Point mutations in a minibinder against the RNA helicase HrpA

The target is the ATP-dependent RNA helicase HrpA from Gammaproteobacteria.

Target sequence, possibly a single domain: MNDITVEIAQKVEEILTFTHTLNQRLKGKMDFTMAFALSDIKSQLSGLVYQGFVQKSGYHRLPDLLRYLQAIDKRIDKLAQDVNRDRAAMLRVEQVQQTYQQLLVKLLKSKPIPDEVAEIRYMIEELRVSLFAQQLGTKYQVSDKRILNLIQQF

Starting minibinder: SGESLLGVLQRIVEATDDVDQLRDLADVFARLRRREREAGLVGPDDMTPEEIREFFDDVIERIERQ

Predicted complex (target, then binder):
């Protein structure tokens, strides 16, 4: 049976169910030493699953969103073991995000964001998978250096 | 797959009670089904776009009534 609506609905259900589970885990984390990591995760979640995320992300992106949520779950599993390692990785992501945001601000002044630039957002999510949940695998080879070099070309 | 759309939608509403999200999802799934109908891919037992909208409207009314 070719039922594209059912297939997309199943993926959306998986994403929403997993997000609910993650939100419950995050409510139970009150340790001061984890505060920066938990804040980063909550910010990441709000950028992955939000009002209108299915249309905005596109149907073909939905499996990637689920894998990014699974990577958050793995990050939480490891967080208590080495908070300092997590913070070091988080700062590497933050540098790339800041550079990407500066590019977006620059480009919004003149015209619509090119698709290649819009895709950098998801390259940053793959970077997060590589740094926090390497066992899940990334769609392609990614590093903070590769993303920063790409950003410079715009 | 062998799973009905109604069964999946019921699990979706168990995972979220955010009315704005449910409204956005109603639009997504009704639009997808409408495109499938235009392409001749919808069988007689499949939920129609109108039935999808009605399902979400009923859920939203129950949530807002609470």

All structures and outcomes here come from computation, and none has been measured in an experiment.

1. Mutant D20Y comes out about even in predicted affinity with the starting design, which remains the incumbent. Binder D20, in helix 2, lies against target Q51, and tyrosine does the same. The ring finds no additional partner, which may be why its extra bulk buys nothing.

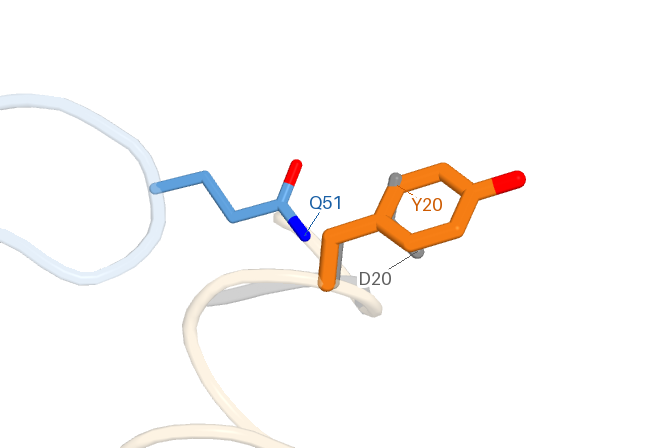
Binder mutation D20Y beside target Q51, with the old side chain in gray, the new one in orange and the target residue in blue. Dashes in these pictures mark polar contacts in a single prediction; the description keeps to bonds found in a majority of the models.

2. For the A15S mutant, predicted affinity falls relative to the incumbent. Binder A15, in helix 1, rests on target L16. Serine keeps that contact and adds a hydrogen bond to target T17, while binder I12 picks up target A9. A hydroxyl has to shed water to sit beside a leucine, and the new bond may not repay that cost. Alanine stays.

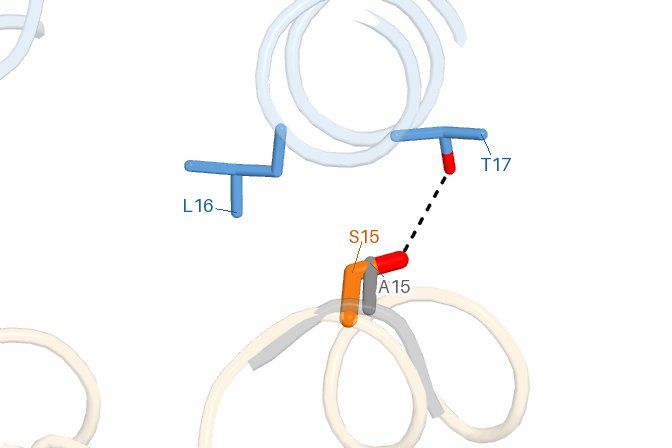
A15S with target L16 and T17.

3. When you put L25M into the binder, computed affinity drops. Leucine at this helix 2 position sits on target V12, and methionine reaches both V12 and L16. The wider reach doesn't account for a loss, though pinning down a more flexible side chain could cost more than the added contact returns. Leucine is kept.

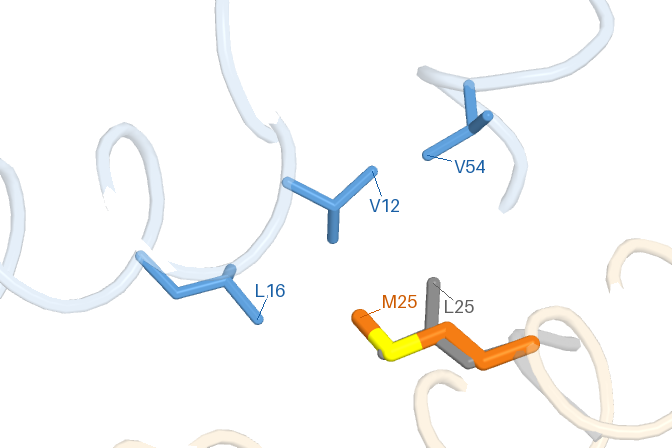
L25M among target V12, L16 and V54.

4. In the E3Q mutant, the binder's modelled hold on the target is essentially unchanged. Binder E3, in the loop ahead of helix 1, hydrogen-bonds to target Q10, and glutamine preserves the bond. Elsewhere, binder D24 comes against target Q51. An amide can pair with Q10 much as a carboxylate does, so the charge seems dispensable. The incumbent keeps E3.

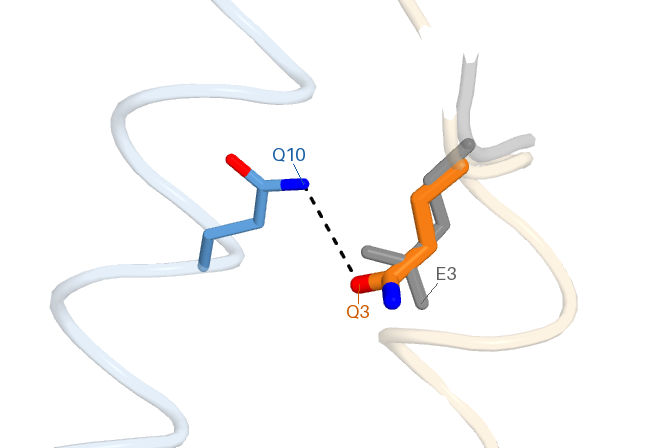
E3Q next to target Q10.

5. Mutant F29L takes a large loss in predicted affinity and is dropped. From helix 2, binder F29 spreads over T5, I8, A9 and V12, a mostly nonpolar face of a target helix. Leucine retains only T5 and A9, and binder L32 also loses target T5. Being hydrophobic is apparently not enough here: the patch seems to need the breadth of the ring.

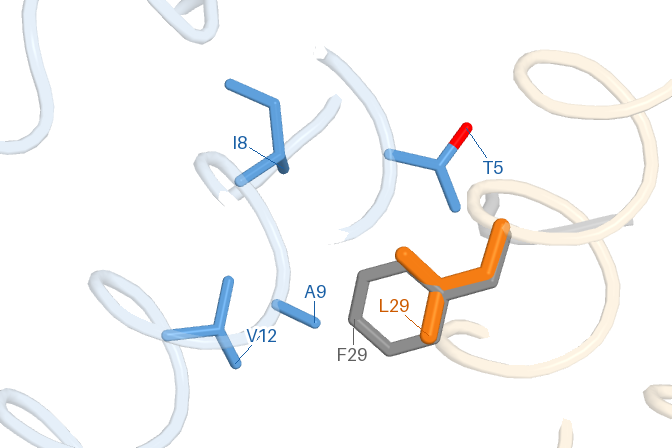
F29L against target T5, I8, A9 and V12.

6. For R33F, expected affinity is lower than the incumbent's. Binder R33, in helix 2, forms a salt bridge with target D3, whereas phenylalanine leans on target N2. Binder E36 and D46 are no longer close to the like charge of D3, with E36 now touching target N2 and D46 hydrogen-bonding to the backbone of target M1. Binder F29, however, loses target T5. Giving up that contact and the salt bridge probably outweighs the gains, and arginine stays.

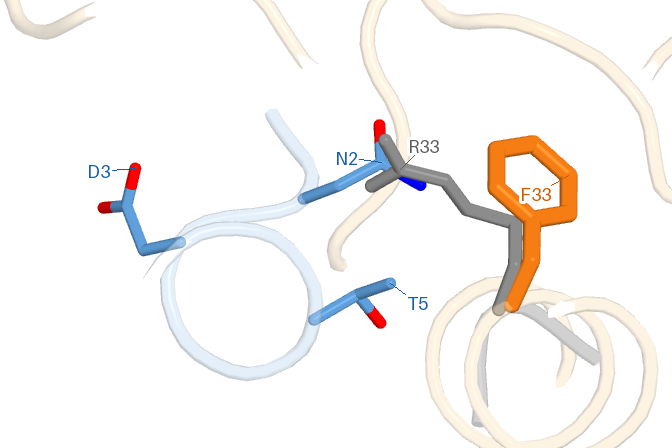
R33F near target N2, D3 and T5.

7. Put F29I into the binder and predicted affinity falls. Where phenylalanine covers target T5, I8, A9 and V12, isoleucine only grazes T5 and A9. As with leucine, a smaller aliphatic side chain appears to leave the patch underfilled, although the contacts don't explain why leucine suffers more. F29 remains.

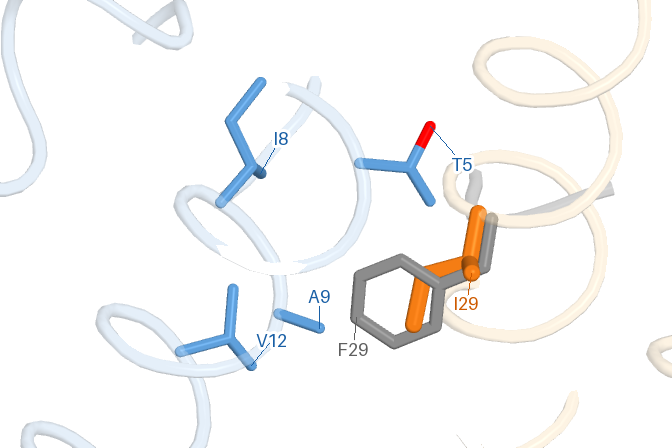
F29I facing target T5, I8, A9 and V12.

8. In the D24E mutant, the computed grip on the target is weaker. Binder D24, in helix 2, hydrogen-bonds to the backbone of G52 in a target loop. Glutamate touches G52 without making that bond, and elsewhere binder L41 gains contact with target M1. Since the charge is the same, the likely trouble is the extra methylene, which puts the carboxylate in a different place. Aspartate is retained.

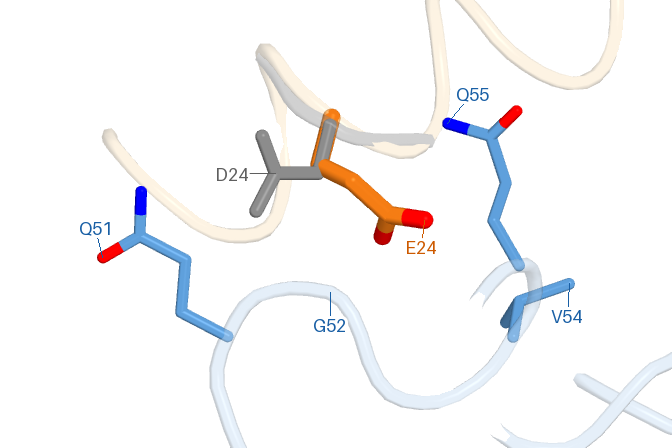
D24E with target Q51, G52, V54 and Q55.

9. Mutant D20Q lands at about parity in predicted affinity, so the incumbent stands. Glutamine lies against target Q51 as aspartate does, while binder V28 loses its contact with target Q55. Taken with the tyrosine result, this suggests that simply removing the negative charge at binder position 20 does little.

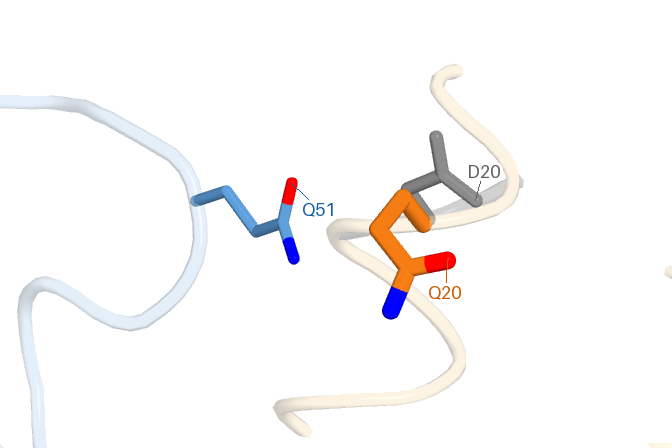
D20Q beside target Q51.

10. For the D20L mutant, predicted affinity rises, and it becomes the incumbent. Target Q51 is the partner both before and after, so the contacts alone don't explain the gain. One reading is that leucine fits well against the methylene stretch of the glutamine and is cheaper to take out of water than aspartate. Tyrosine and glutamine, with different shapes and polar ends, may not offer the same fit.

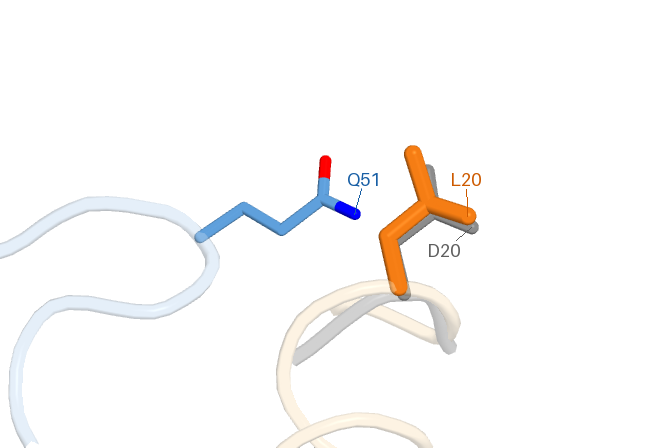
D20L alongside target Q51.

11. When you put L20E into the new incumbent, modelled affinity falls. Glutamate still lies against target Q51, but it brings a carboxylate back to a spot where leucine offers only hydrocarbon. That fits the idea that nonpolar surface is useful in this contact, even with a polar residue as the partner. L20 is carried forward.

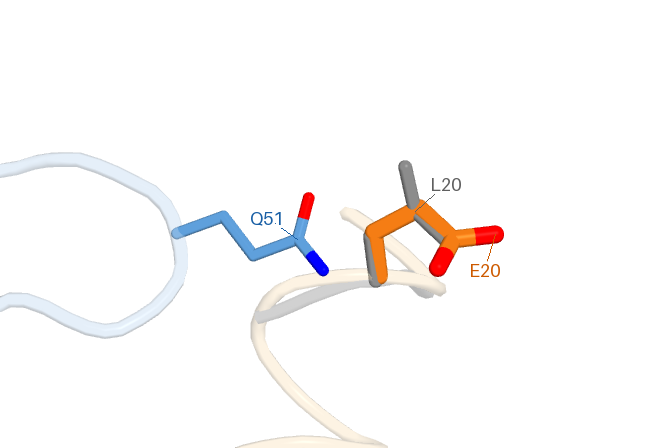
L20E next to target Q51.

12. In the D24S mutant, the predicted hold on the target is about the same. Aspartate both touches target G52 and bonds to its backbone, while serine only brushes target G52 and Q55. Binder Q21, though, gains a hydrogen bond to the G52 backbone. A short side chain seems tolerable here, possibly because the neighbour takes over the bond. The incumbent keeps D24.

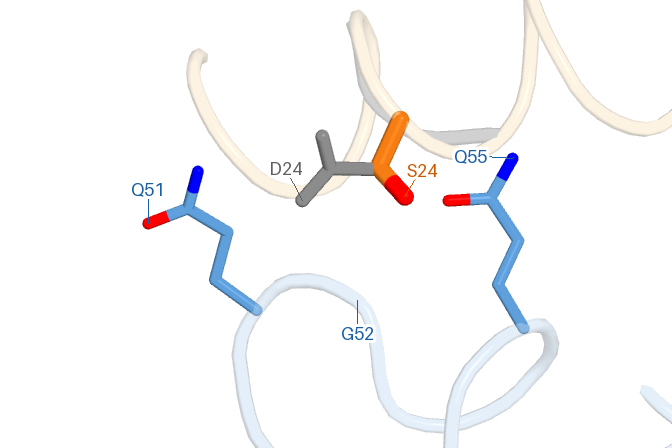
D24S near target Q51, G52 and Q55.

13. Mutant I12P brings a steep loss in predicted affinity and is discarded. Binder I12 sits within helix 1, against target E13. The proline mutant can't be placed on the target with confidence, so there are no reliable new contacts to read. Proline lacks the backbone NH that a helix uses for hydrogen bonding, and a distorted helix 1 is a plausible cause.

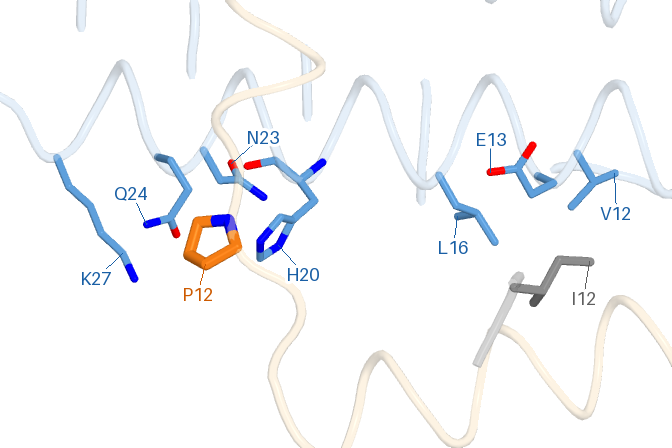
I12P laid onto the earlier design's pose, with target residues including V12, E13, L16 and H20.

14. For D24Q, computed affinity falls far below the incumbent's. Like glutamate, glutamine stays in contact with target G52 but gives up the bond to its backbone, and no neighbour steps in as binder Q21 does with serine. Both longer side chains therefore seem poorly suited to this loop. Losing the charge could add to the damage, but serine is neutral too and is tolerated. D24 stays.

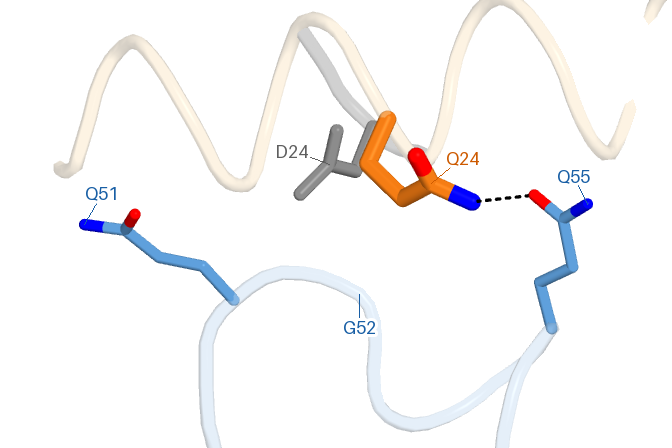
D24Q with target Q51, G52 and Q55.

15. Put R31K into the binder and expected affinity holds about level. Binder R31, in helix 2, makes only glancing contact with target Q55 and Y59, and lysine just skims Q55. Swapping one long cation for another at the rim of an interface probably disturbs little. Arginine remains in the incumbent.

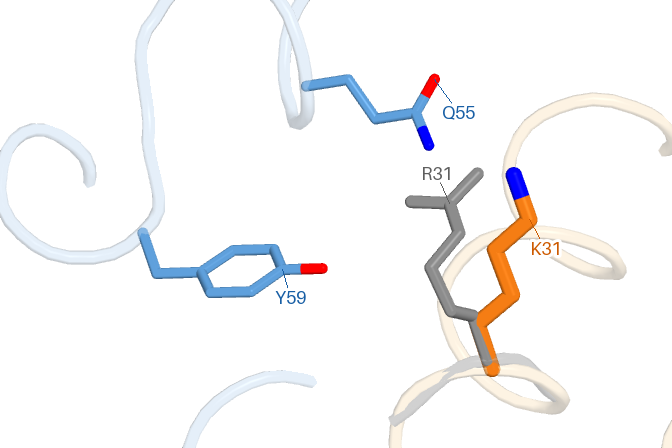
R31K near target Q55 and Y59.

16. In the L20T mutant, the modelled hold on the target is weaker, so leucine is kept. Once again the partner is target Q51 either way. Threonine offers less nonpolar surface, and its beta-branched shape is less comfortable in a helix. Either could contribute, and the contacts don't separate the two.

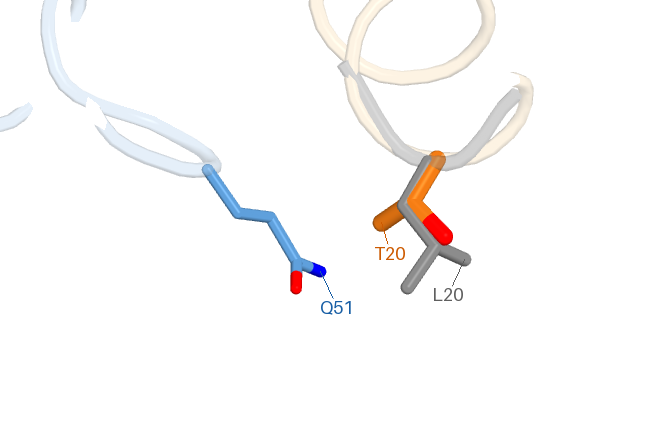
L20T beside target Q51.

17. Mutant F29H shows a large loss in predicted affinity. Histidine keeps target I8 and A9 but lets go of T5 and V12, while binder E36 settles against target T5. The imidazole is flat, but it is smaller and much more polar than a phenyl ring. With the leucine and isoleucine results, this points to a need for both size and nonpolar character. F29 stays.

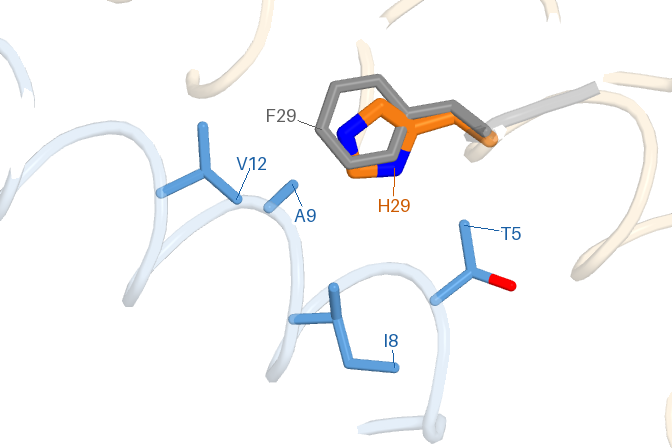
F29H against target T5, I8, A9 and V12.

18. For the E36Q mutant, predicted affinity rises sharply, and it takes over as the incumbent. Binder E36, in helix 2, hydrogen-bonds to the backbone of target I4 and T5 and to the T5 side chain, but this holds its negative charge close to target D3. Glutamine gives up the backbone bonds, hydrogen-bonds to D3 and T5, and rests against I4. Binder A15 also gains contact with target T17. The likeliest source of the gain is that a repulsion becomes a hydrogen bond with almost no change in side-chain size.

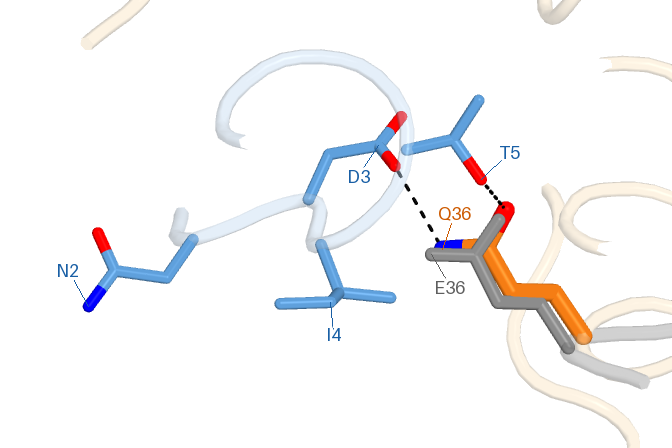
E36Q with target N2, D3, I4 and T5.

19. When you add Q21I to that incumbent, computed affinity rises, and the mutation is kept. Binder Q21, in helix 2, lies against target F53, whereas isoleucine lies against Y50 in the adjoining target loop. Both partners are aromatic, and a hydrocarbon side chain plausibly suits those surroundings better than an amide that would be well solvated in water.

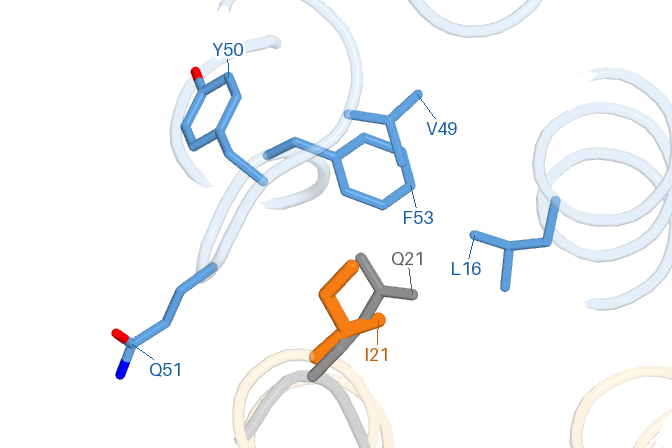
Q21I among target L16, V49, Y50, Q51 and F53.

The best design overall is D20L+Q21I+E36Q. It is predicted to bind far better than the starting design, and its interface is modelled with confidence.

Final sequence: SGESLLGVLQRIVEATDDVLILRDLADVFARLRRRQREAGLVGPDDMTPEEIREFFDDVIERIERQ

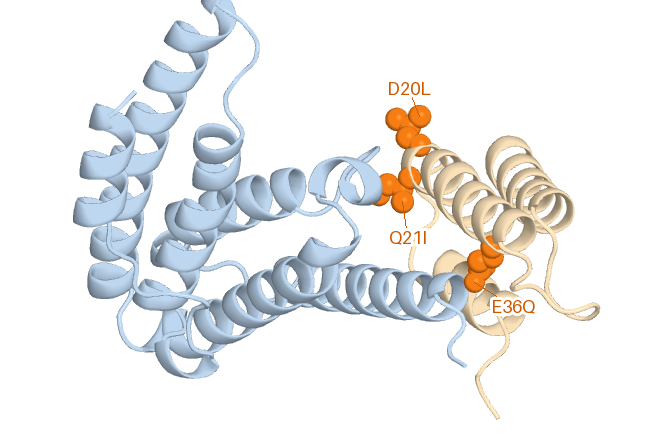
The whole final complex, with the target in pale blue, the binder in pale orange and the side chains changed by D20L+Q21I+E36Q as orange spheres.

For this target, the predictions favor a nonpolar core built around binder F29, which covers target T5, I8, A9 and V12. Beside it on helix 2, binder L25 meets target V12, binder V28 meets target V54, Q55 and Y59, and binder L32 meets target T5, I8 and Y59. Helix 1 lays binder L5, V8, I12 and A15 along the target helix from T5 to T17, with a salt bridge from binder R11 to target E13. Binder L5, V8, R11, V28 and L32 are never mutated, so their roles rest on the modelled contacts alone.

At the target loop around Y50, Q51 and G52, the predictions favor aliphatic side chains, leucine at binder position 20 and isoleucine at 21, along with a short one at 24. Aspartate there reaches the G52 backbone. Serine does about as well alongside binder Q21, but that may not carry over to I21, whose side chain cannot hydrogen-bond. Near target D3, the preference is for a positive charge at binder position 33 and a neutral amide at 36. Binder positions 3 and 31 accept conservative swaps.

On the binder side, the predictions argue against a smaller or more polar residue at 29, proline at 12, glutamate or glutamine at 24, an acid at 36, and trading the salt bridge at 33 for a phenyl ring. They also favor keeping alanine at 15 and leucine at 25, where serine and methionine respectively add contacts and still lower the predicted affinity.